Substitutions in a nanobody against a Euzebya DsrE/DsrF-like protein

The surface this nanobody covers on the DsrE/DsrF-like family protein from Euzebya includes a helix bearing a histidine and a tryptophan, a neighbouring hydrophobic strand, and some acidic residues at the rim. All structures and binding outcomes here are computed predictions, not measurements.

Target: MIASAALVLNAGSANEQTITALGLVERLVERGVTVRVFAHDEAAVLSAGTHPVARAVEGLIRKGVLGGPLQWIVETDASVALGVDGRQATGVIEGDHAELWGVVRDADLVLSVGVGS

Starting nanobody: QVQLVESGGGLVQAGGSLRLSCAASGRTVSLYTMGWFRQAQGKEREFVATIESYDGRTYYTNSVKGRFTISRDDATNTVYLQMNSLKPEDTAIYYCAALELPSGSGYSIYGGEIYWGQGTQVTVSS

Computed backbone of the complex, before any changes:
Amino acid sequence: MIASAALVLNAGSANEQTITALGLVERLVERGVTVRVFAHDEAAVLSAGTHPVARAVEGLIRKGVLGGPLQWIVETDASVALGVDGRQATGVIEGDHAELWGVVRDADLVLSVGVGS
Amino acid sequence: QVQLVESGGGLVQAGGSLRLSCAASGRTVSLYTMGWFRQAQGKEREFVATIESYDGRTYYTNSVKGRFTISRDDATNTVYLQMNSLKPEDTAIYYCAALELPSGSGYSIYGGEIYWGQGTQVTVSS
Repeated sequence: MIASAALVLNAGSANEQTITALGLVERLVERGVTVRVFAHDEAAVLSAGTHPVARAVEGLIRKGVLGGPLQWIVETDASVALGVDGRQATGVIEGDHAELWGVVRDADLVLSVGVGS
Repeated sequence: QVQLVESGGGLVQAGGSLRLSCAASGRTVSLYTMGWFRQAQGKEREFVATIESYDGRTYYTNSVKGRFTISRDDATNTVYLQMNSLKPEDTAIYYCAALELPSGSGYSIYGGEIYWGQGTQVTVSS
């Protein structure tokens, strides 16, 4: 049984992969799995209020309060560079790149989702 | 499995410079997000710098910004940490680390491994 999962996201588009990843987060949270999302690069926009999926991200964070814990971490430098540091949804955590190493180290399972760089 | 060997540590006077090397074997460094960590006597290992795998973006802890530079040479499969304006507070064992985050479209699932080198001692005298 997996107790914790990390999702590392690098793409900011509302494509099938992003939607599927959000669905996976939801299912893991519903099963009581601790989930940490680290959104870096263009993925920093996913949780910003103007993005098409930001409402879904906010909804997942709220579900994590009632279910298994969910931390949605946005890499600060990416958020600032993309101009969305003031627009992150309620409950989003801003972290630096050191958080990526910790998120991966502490997870039972790591999922990397994105487009090829 | 990637294997990492650090070198270039030593004793240096405050204000001096030193370049650390991390020679990788087994896999190419471009497949990994690479990082440098350090551990001072009696302290926990702390993040110093990272270079992202494919795009080469670099990030630094605040205490080293402007003084340290991480870089990567794919031709020699080596990652570097150029350390300038060294301070006694930089004294530590420096570790190279590799984090596999598979690139490409779609999903990659793995067990979350970080690969570490043996470390190299840097001592900065006043």

Numbering is sequential along each chain, with no antibody scheme. Substitutions are always in the binder, and each design is made from and compared with the template, the best design so far.

1. D55Y replaces a CDR2 aspartate lying near the like charge of target Asp41. The variant is expected to bind about as well as the template, which stays. Tyr55 rests against target Ser117, but binder Glu52 loses its packing with target His97, perhaps offsetting the relief from repulsion.

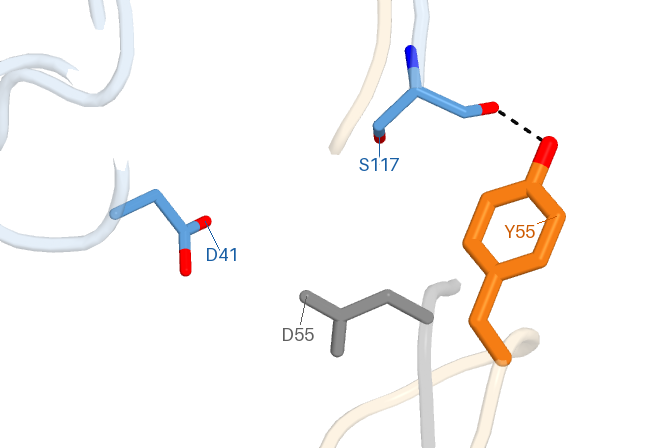
D55Y near target Asp41 and Ser117, with the old side chain gray, the new one orange and target residues blue. Only one of the repeated predictions is pictured each time, with dashes for its possible hydrogen bonds; the description keeps to bonds found in a majority of the models.

2. G112Y changes a CDR3 glycine that grazes target Val104 and Val110. Predicted affinity drops sharply. No reliable binding mode emerges, possibly because there is no room for a ring.

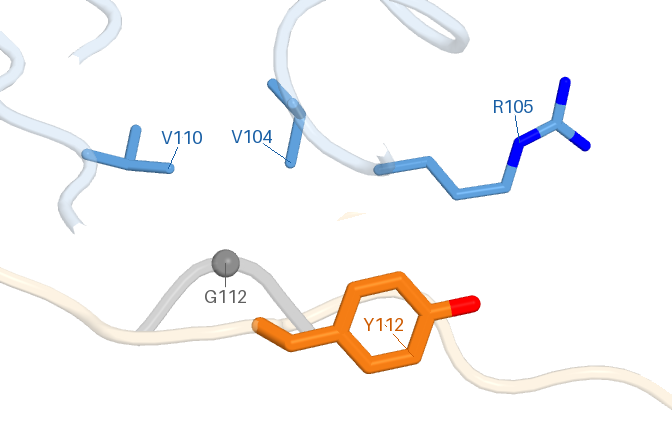
G112Y with target Val104, Arg105 and Val110.

3. G35D+E52R+Y54W+Y110F spans all three CDRs. Gly35 brushes target Trp101, Glu52 hydrogen-bonds to target His97, Tyr54 has no consistent partner, and Tyr110 pairs backbones with target Val110. The complex is predicted to form far less readily. Its geometry is uncertain, and no single substitution can be blamed.

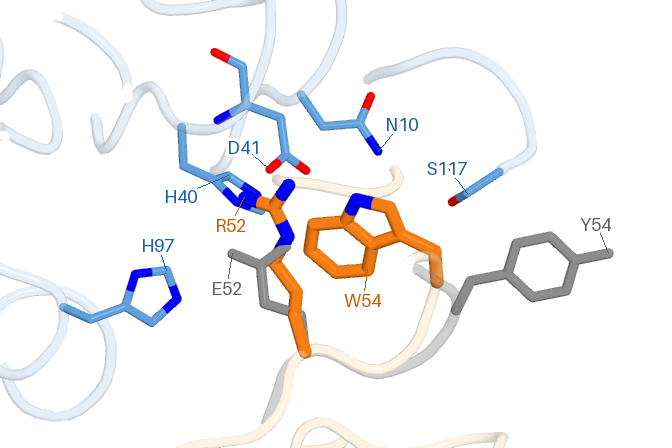
E52R and Y54W laid onto the earlier pose, with target His40, Asp41 and His97.

4. T33E alters a CDR1 threonine lying against target Trp101. My read of the prediction is a gain in affinity, and this becomes the template. Glu33 contacts and hydrogen-bonds to both target His97 and Trp101, probably because its longer side chain brings an acceptor to their ring NH groups. Binder Arg57 also gains a salt bridge to target Asp77.

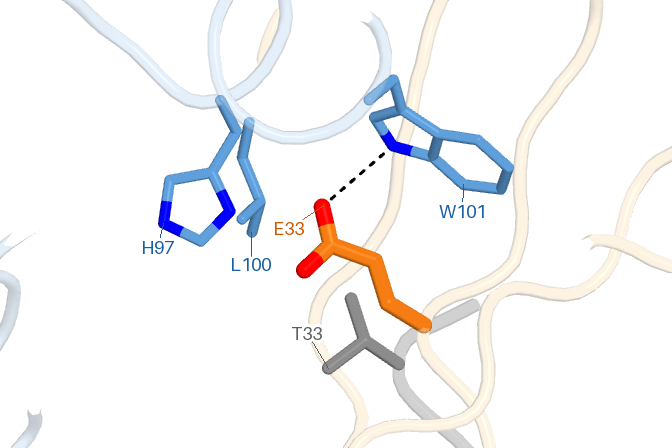
T33E with target His97, Leu100 and Trp101.

5. P102T+S105I+G106Y+E113K reworks CDR3. Pro102 sits against target Ser112, Ser105 skims the target's tail, Gly106 makes a backbone bond to target Gly114, and Glu113 grazes target Val104. The computed effect is strongly favorable, and all four join the template. The pose shifts, and binder residues 104, 106 and 108 pair backbones with target Ser112, Val110 and Asp108. Ile105 meets target Leu111, Lys113 lies across target Val104 and Val110, and Thr102 makes little contact. This new strand pairing probably drives the gain, though the credit belongs to the set.

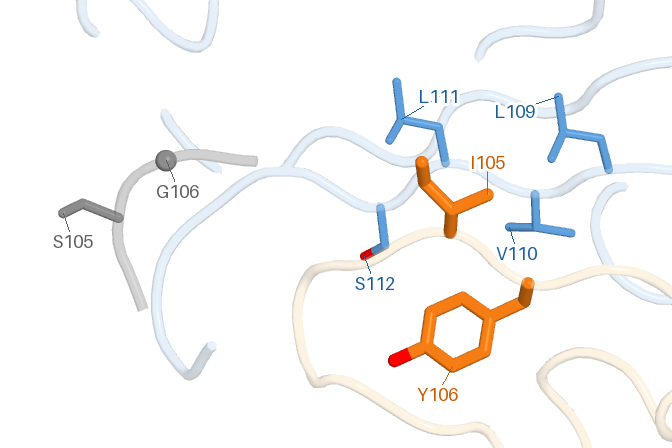
G106Y and S105I along target Leu109 to Ser112, with the old binder laid onto the new pose.

6. R57K+S103Y+G104F+K113Q changes CDR2 and CDR3. Arg57 bridges target Glu75 and Asp77, Ser103 and Gly104 bond to the backbone of target Gly114 and Ser112, and Lys113 covers target Val104 and Val110. The variant is expected to fall short of the template. Tyr103 makes broad contact and bonds to target His40, but Lys57 bridges only Asp77, Gln113 has little contact, and the shifted pose loses backbone bonds at binder 104 and 106. The added surface apparently cannot repay those losses.

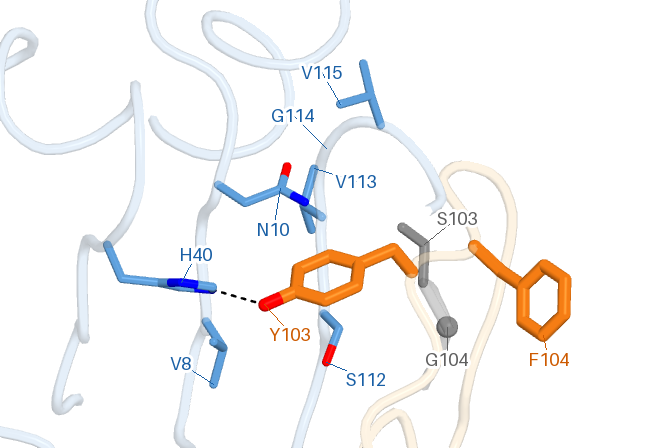
S103Y and G104F with target Val8, Asn10, His40 and Ser112 to Val115.

7. E33T+I105Y+Y106R+Y107N replaces the glutamate bonded to target His97 and Trp101, and the CDR3 residues on target Leu111, Val110 and Leu109, respectively. Predicted affinity worsens greatly. Thr33 keeps only nonpolar contact with Trp101, while CDR3 slips toward the target's tail and loses its strand pairing. Both losses probably matter.

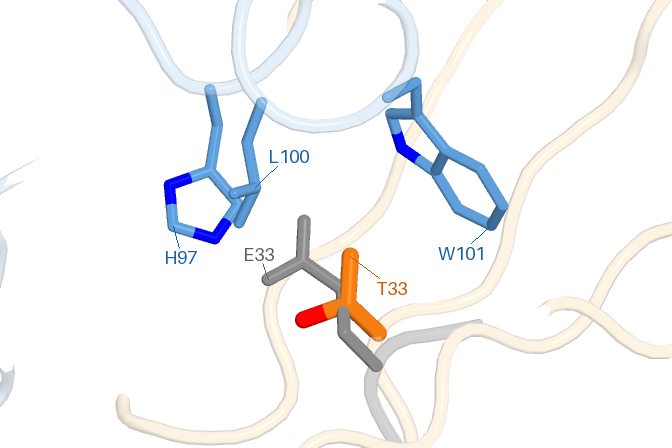
E33T with target His97, Leu100 and Trp101.

8. E33K reverses the charge that faces target His97 and Trp101. The modelled complex forms much less readily. Lys33 still bonds to His97 and touches target Leu100, but neither it nor binder Thr50 bonds to Trp101. The indole NH needs an acceptor, which lysine cannot supply, and that likely contributes.

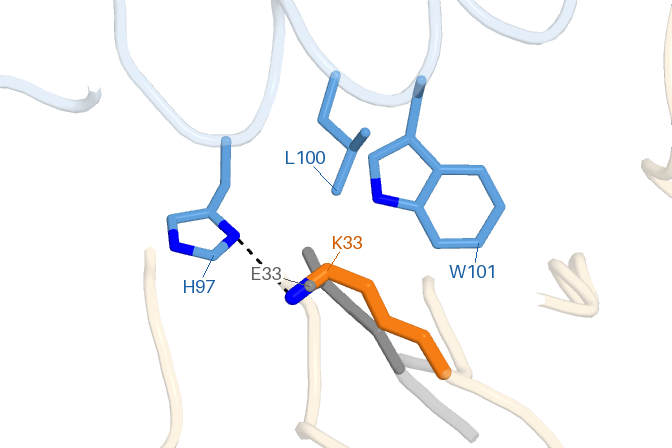
E33K with target His97, Leu100 and Trp101.

9. T50D+A98Y+L99A+S103N mostly surrounds target Trp101. Thr50 bonds to it, Ala98 brushes it, and Leu99 nestles among it and target Leu100 and Val104, while Ser103 bonds to target Gly114. I read the prediction as a large loss. The pose moves, and Asp50 bonds to target His97 and Trp101 while binder Glu33 loses its Trp101 bond. Ala99 reaches only Trp101, Tyr98 adds little, and Asn103 meets target Ser117. Crowded acids and lost hydrophobic contact are both plausible causes.

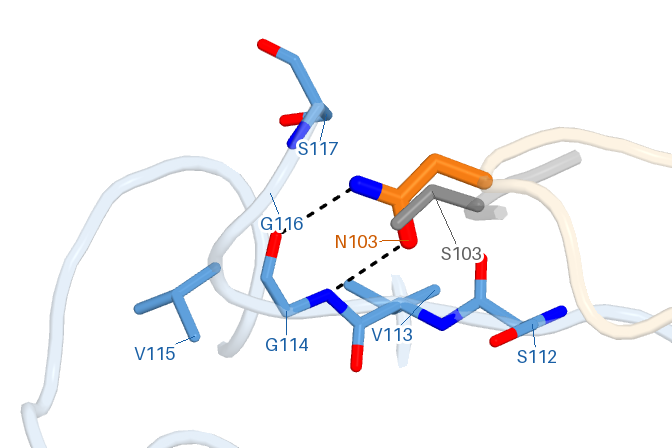
S103N beside target Ser112 to Ser117.

10. T102P restores the original proline where threonine only skims target Ser112. The predicted effect is detrimental. Proline touches that serine just as lightly, so direct contact does not explain the result. Binder Lys113 loses target Val104 and binder Tyr59 loses its bond to target Asp77, suggesting that a stiffer loop changes how the nanobody seats.

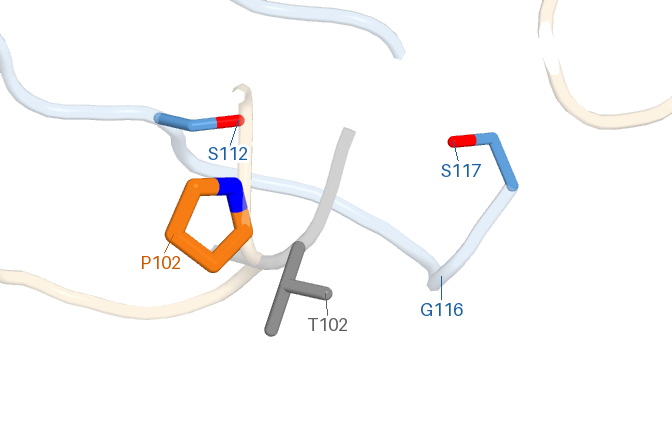
T102P with target Ser112, Gly116 and Ser117.

11. L99M swaps the CDR3 leucine tucked against target Leu100, Trp101 and Val104. The variant is expected to bind less well than the template. Methionine keeps those partners, although binder Lys113 loses target Val110. The contacts explain little, but branched leucine may fit more snugly.

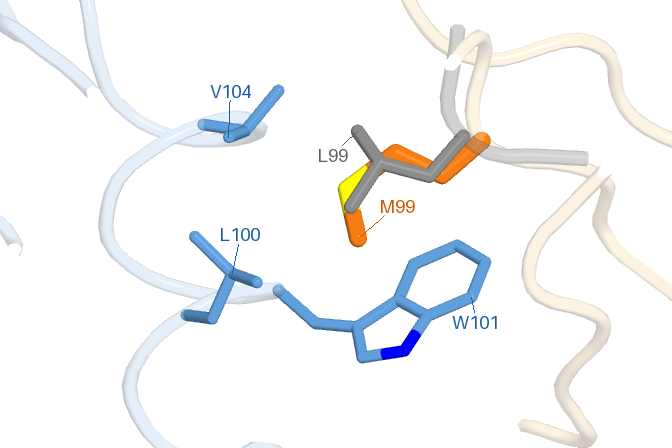
L99M with target Leu100, Trp101 and Val104.

12. E33Q+G35N+S103N+Y107K alters Glu33 and Gly35 beside target Trp101, Ser103 at target Gly114, and Tyr107 on target Leu109. Computed affinity falls steeply. Without a dependable model of the complex, the neutral amide at binder 33 cannot be judged apart from the rest.

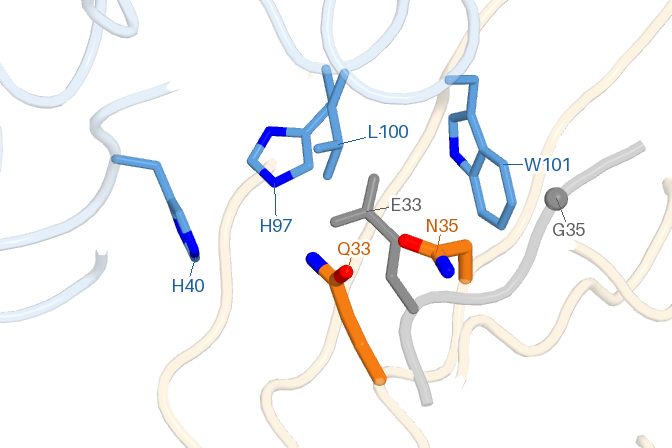
E33Q and G35N with target His40, His97, Leu100 and Trp101.

13. G104P replaces the CDR3 glycine whose backbone bonds to target Ser112. The complex is predicted to form less readily. Pro104 finds no lasting partner, and the pose shifts, breaking the backbone bonds at binder 106 and 108 too. Proline's missing NH and restricted backbone probably suit this pairing poorly.

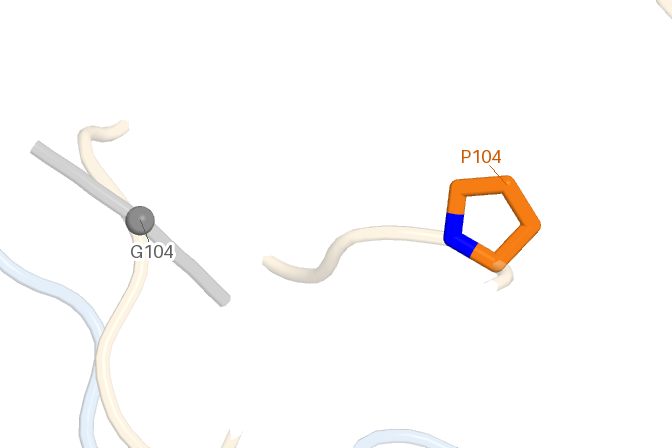
G104P, with the old binder laid onto the new pose.

14. Y59R+S103R+G104P+S108G changes Tyr59, which bonds to target Glu75 and Asp77, and the CDR3 residues bonded to target Gly114, Ser112 and Asp108. My read of the prediction is no real difference, and the template stays. Arg59 bonds to target His97, and the three new CDR3 residues make little or no contact. In the shifted pose, binder Leu101 meets target Val8 and Ser112, and binder Ile109 meets target Leu111. Something offsets the proline's cost, but the contacts do not show what.

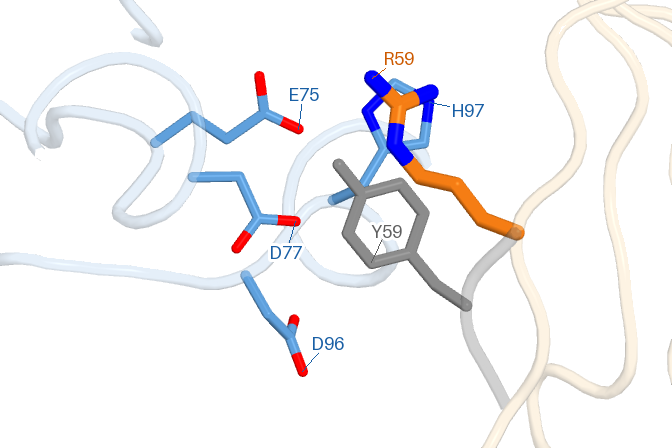
Y59R with target Glu75, Asp77, Asp96 and His97.

15. T50I+L99Y+S103Q+Y106L replaces Thr50 and Leu99, both against target Trp101, and Ser103 and Tyr106, bonded to the backbone of target Gly114 and Val110. The modelled effect is severely detrimental. No trustworthy pose results, though a lost hydroxyl and added bulk beside the tryptophan are reasonable suspects.

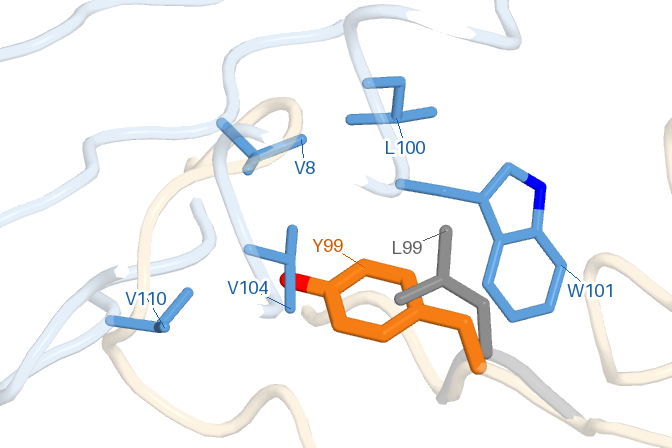
L99Y laid onto the earlier pose, with target Leu100, Trp101 and Val104.

16. G104N puts an amide side chain on the glycine paired with target Ser112. The variant is expected to trail the template. Asn104 makes no consistent contact, and the pose shifts as the bonds at binder 106 and 108 disappear. Asparagine retains a backbone NH, so this pairing probably depends on glycine's small size or flexibility.

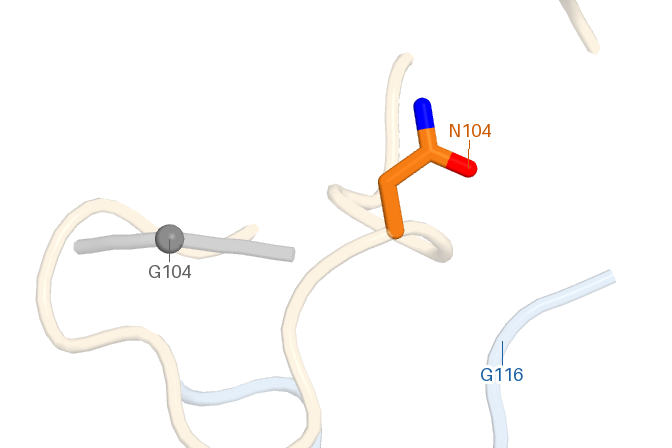
G104N near target Gly116, with the old binder laid onto the new pose.

17. E33D+G35V+Y59D+L101Y changes Glu33 and Gly35 at target Trp101, Tyr59 at target Glu75 and Asp77, and Leu101, which grazes target Ser112. Predicted affinity is far lower. The binder cannot be placed with confidence. Shorter reach at 33, bulk at 35 and an acid facing acids at 59 could each contribute.

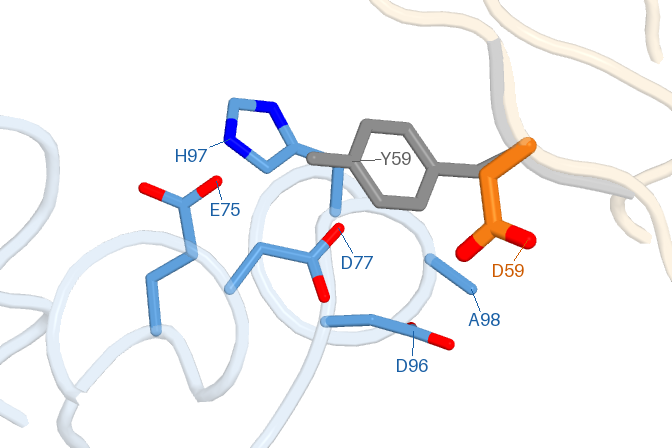
Y59D laid onto the earlier pose, with target Glu75, Asp77 and Asp96 to Ala98.

The best design overall is design 5, carrying T33E+P102T+S105I+G106Y+E113K. It is predicted to bind far better than the starting nanobody, with a confidently modelled interface.

Final nanobody: QVQLVESGGGLVQAGGSLRLSCAASGRTVSLYEMGWFRQAQGKEREFVATIESYDGRTYYTNSVKGRFTISRDDATNTVYLQMNSLKPEDTAIYYCAALELTSGIYYSIYGGKIYWGQGTQVTVSS

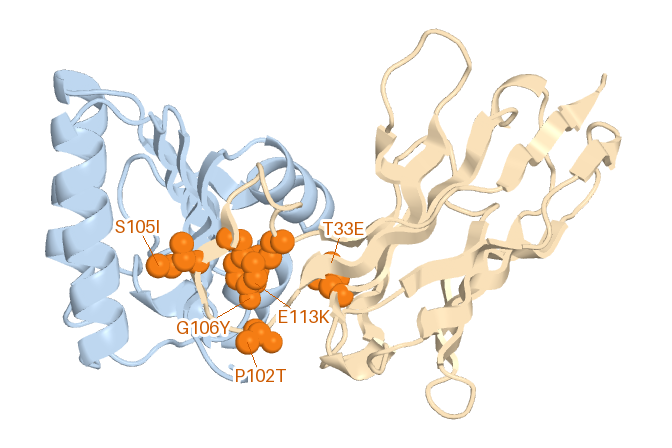
The final complex, with the target pale blue, the binder pale orange and side chains that differ from the start as orange spheres.

On the target's helix, the predictions favor glutamate at binder 33 to hydrogen-bond with His97 and Trp101, and leucine at binder 99 against Leu100, Trp101 and Val104. Binder Phe37, Phe47, Thr50 and Ile114 complete the tryptophan's enclosure. At the rim, binder Arg57 and Tyr59 complement target Glu75 and Asp77, though neither is tested alone.

Along the target's strand, the predictions favor backbone pairing from Asp108 to Ser112, with threonine over proline at binder 102 and glycine at 104. In the best design, binder Ile105, Tyr107 and Lys113 supply nonpolar surface for the strand's leucines and valine.

They disfavor lysine at binder 33, methionine at 99 and tyrosine at 112. Replacing binder Gly35 also looks risky, although it is only tried in combination. Extra contact is no guarantee of better predicted binding, and a substitution needs judging by the bonds it disturbs elsewhere as well.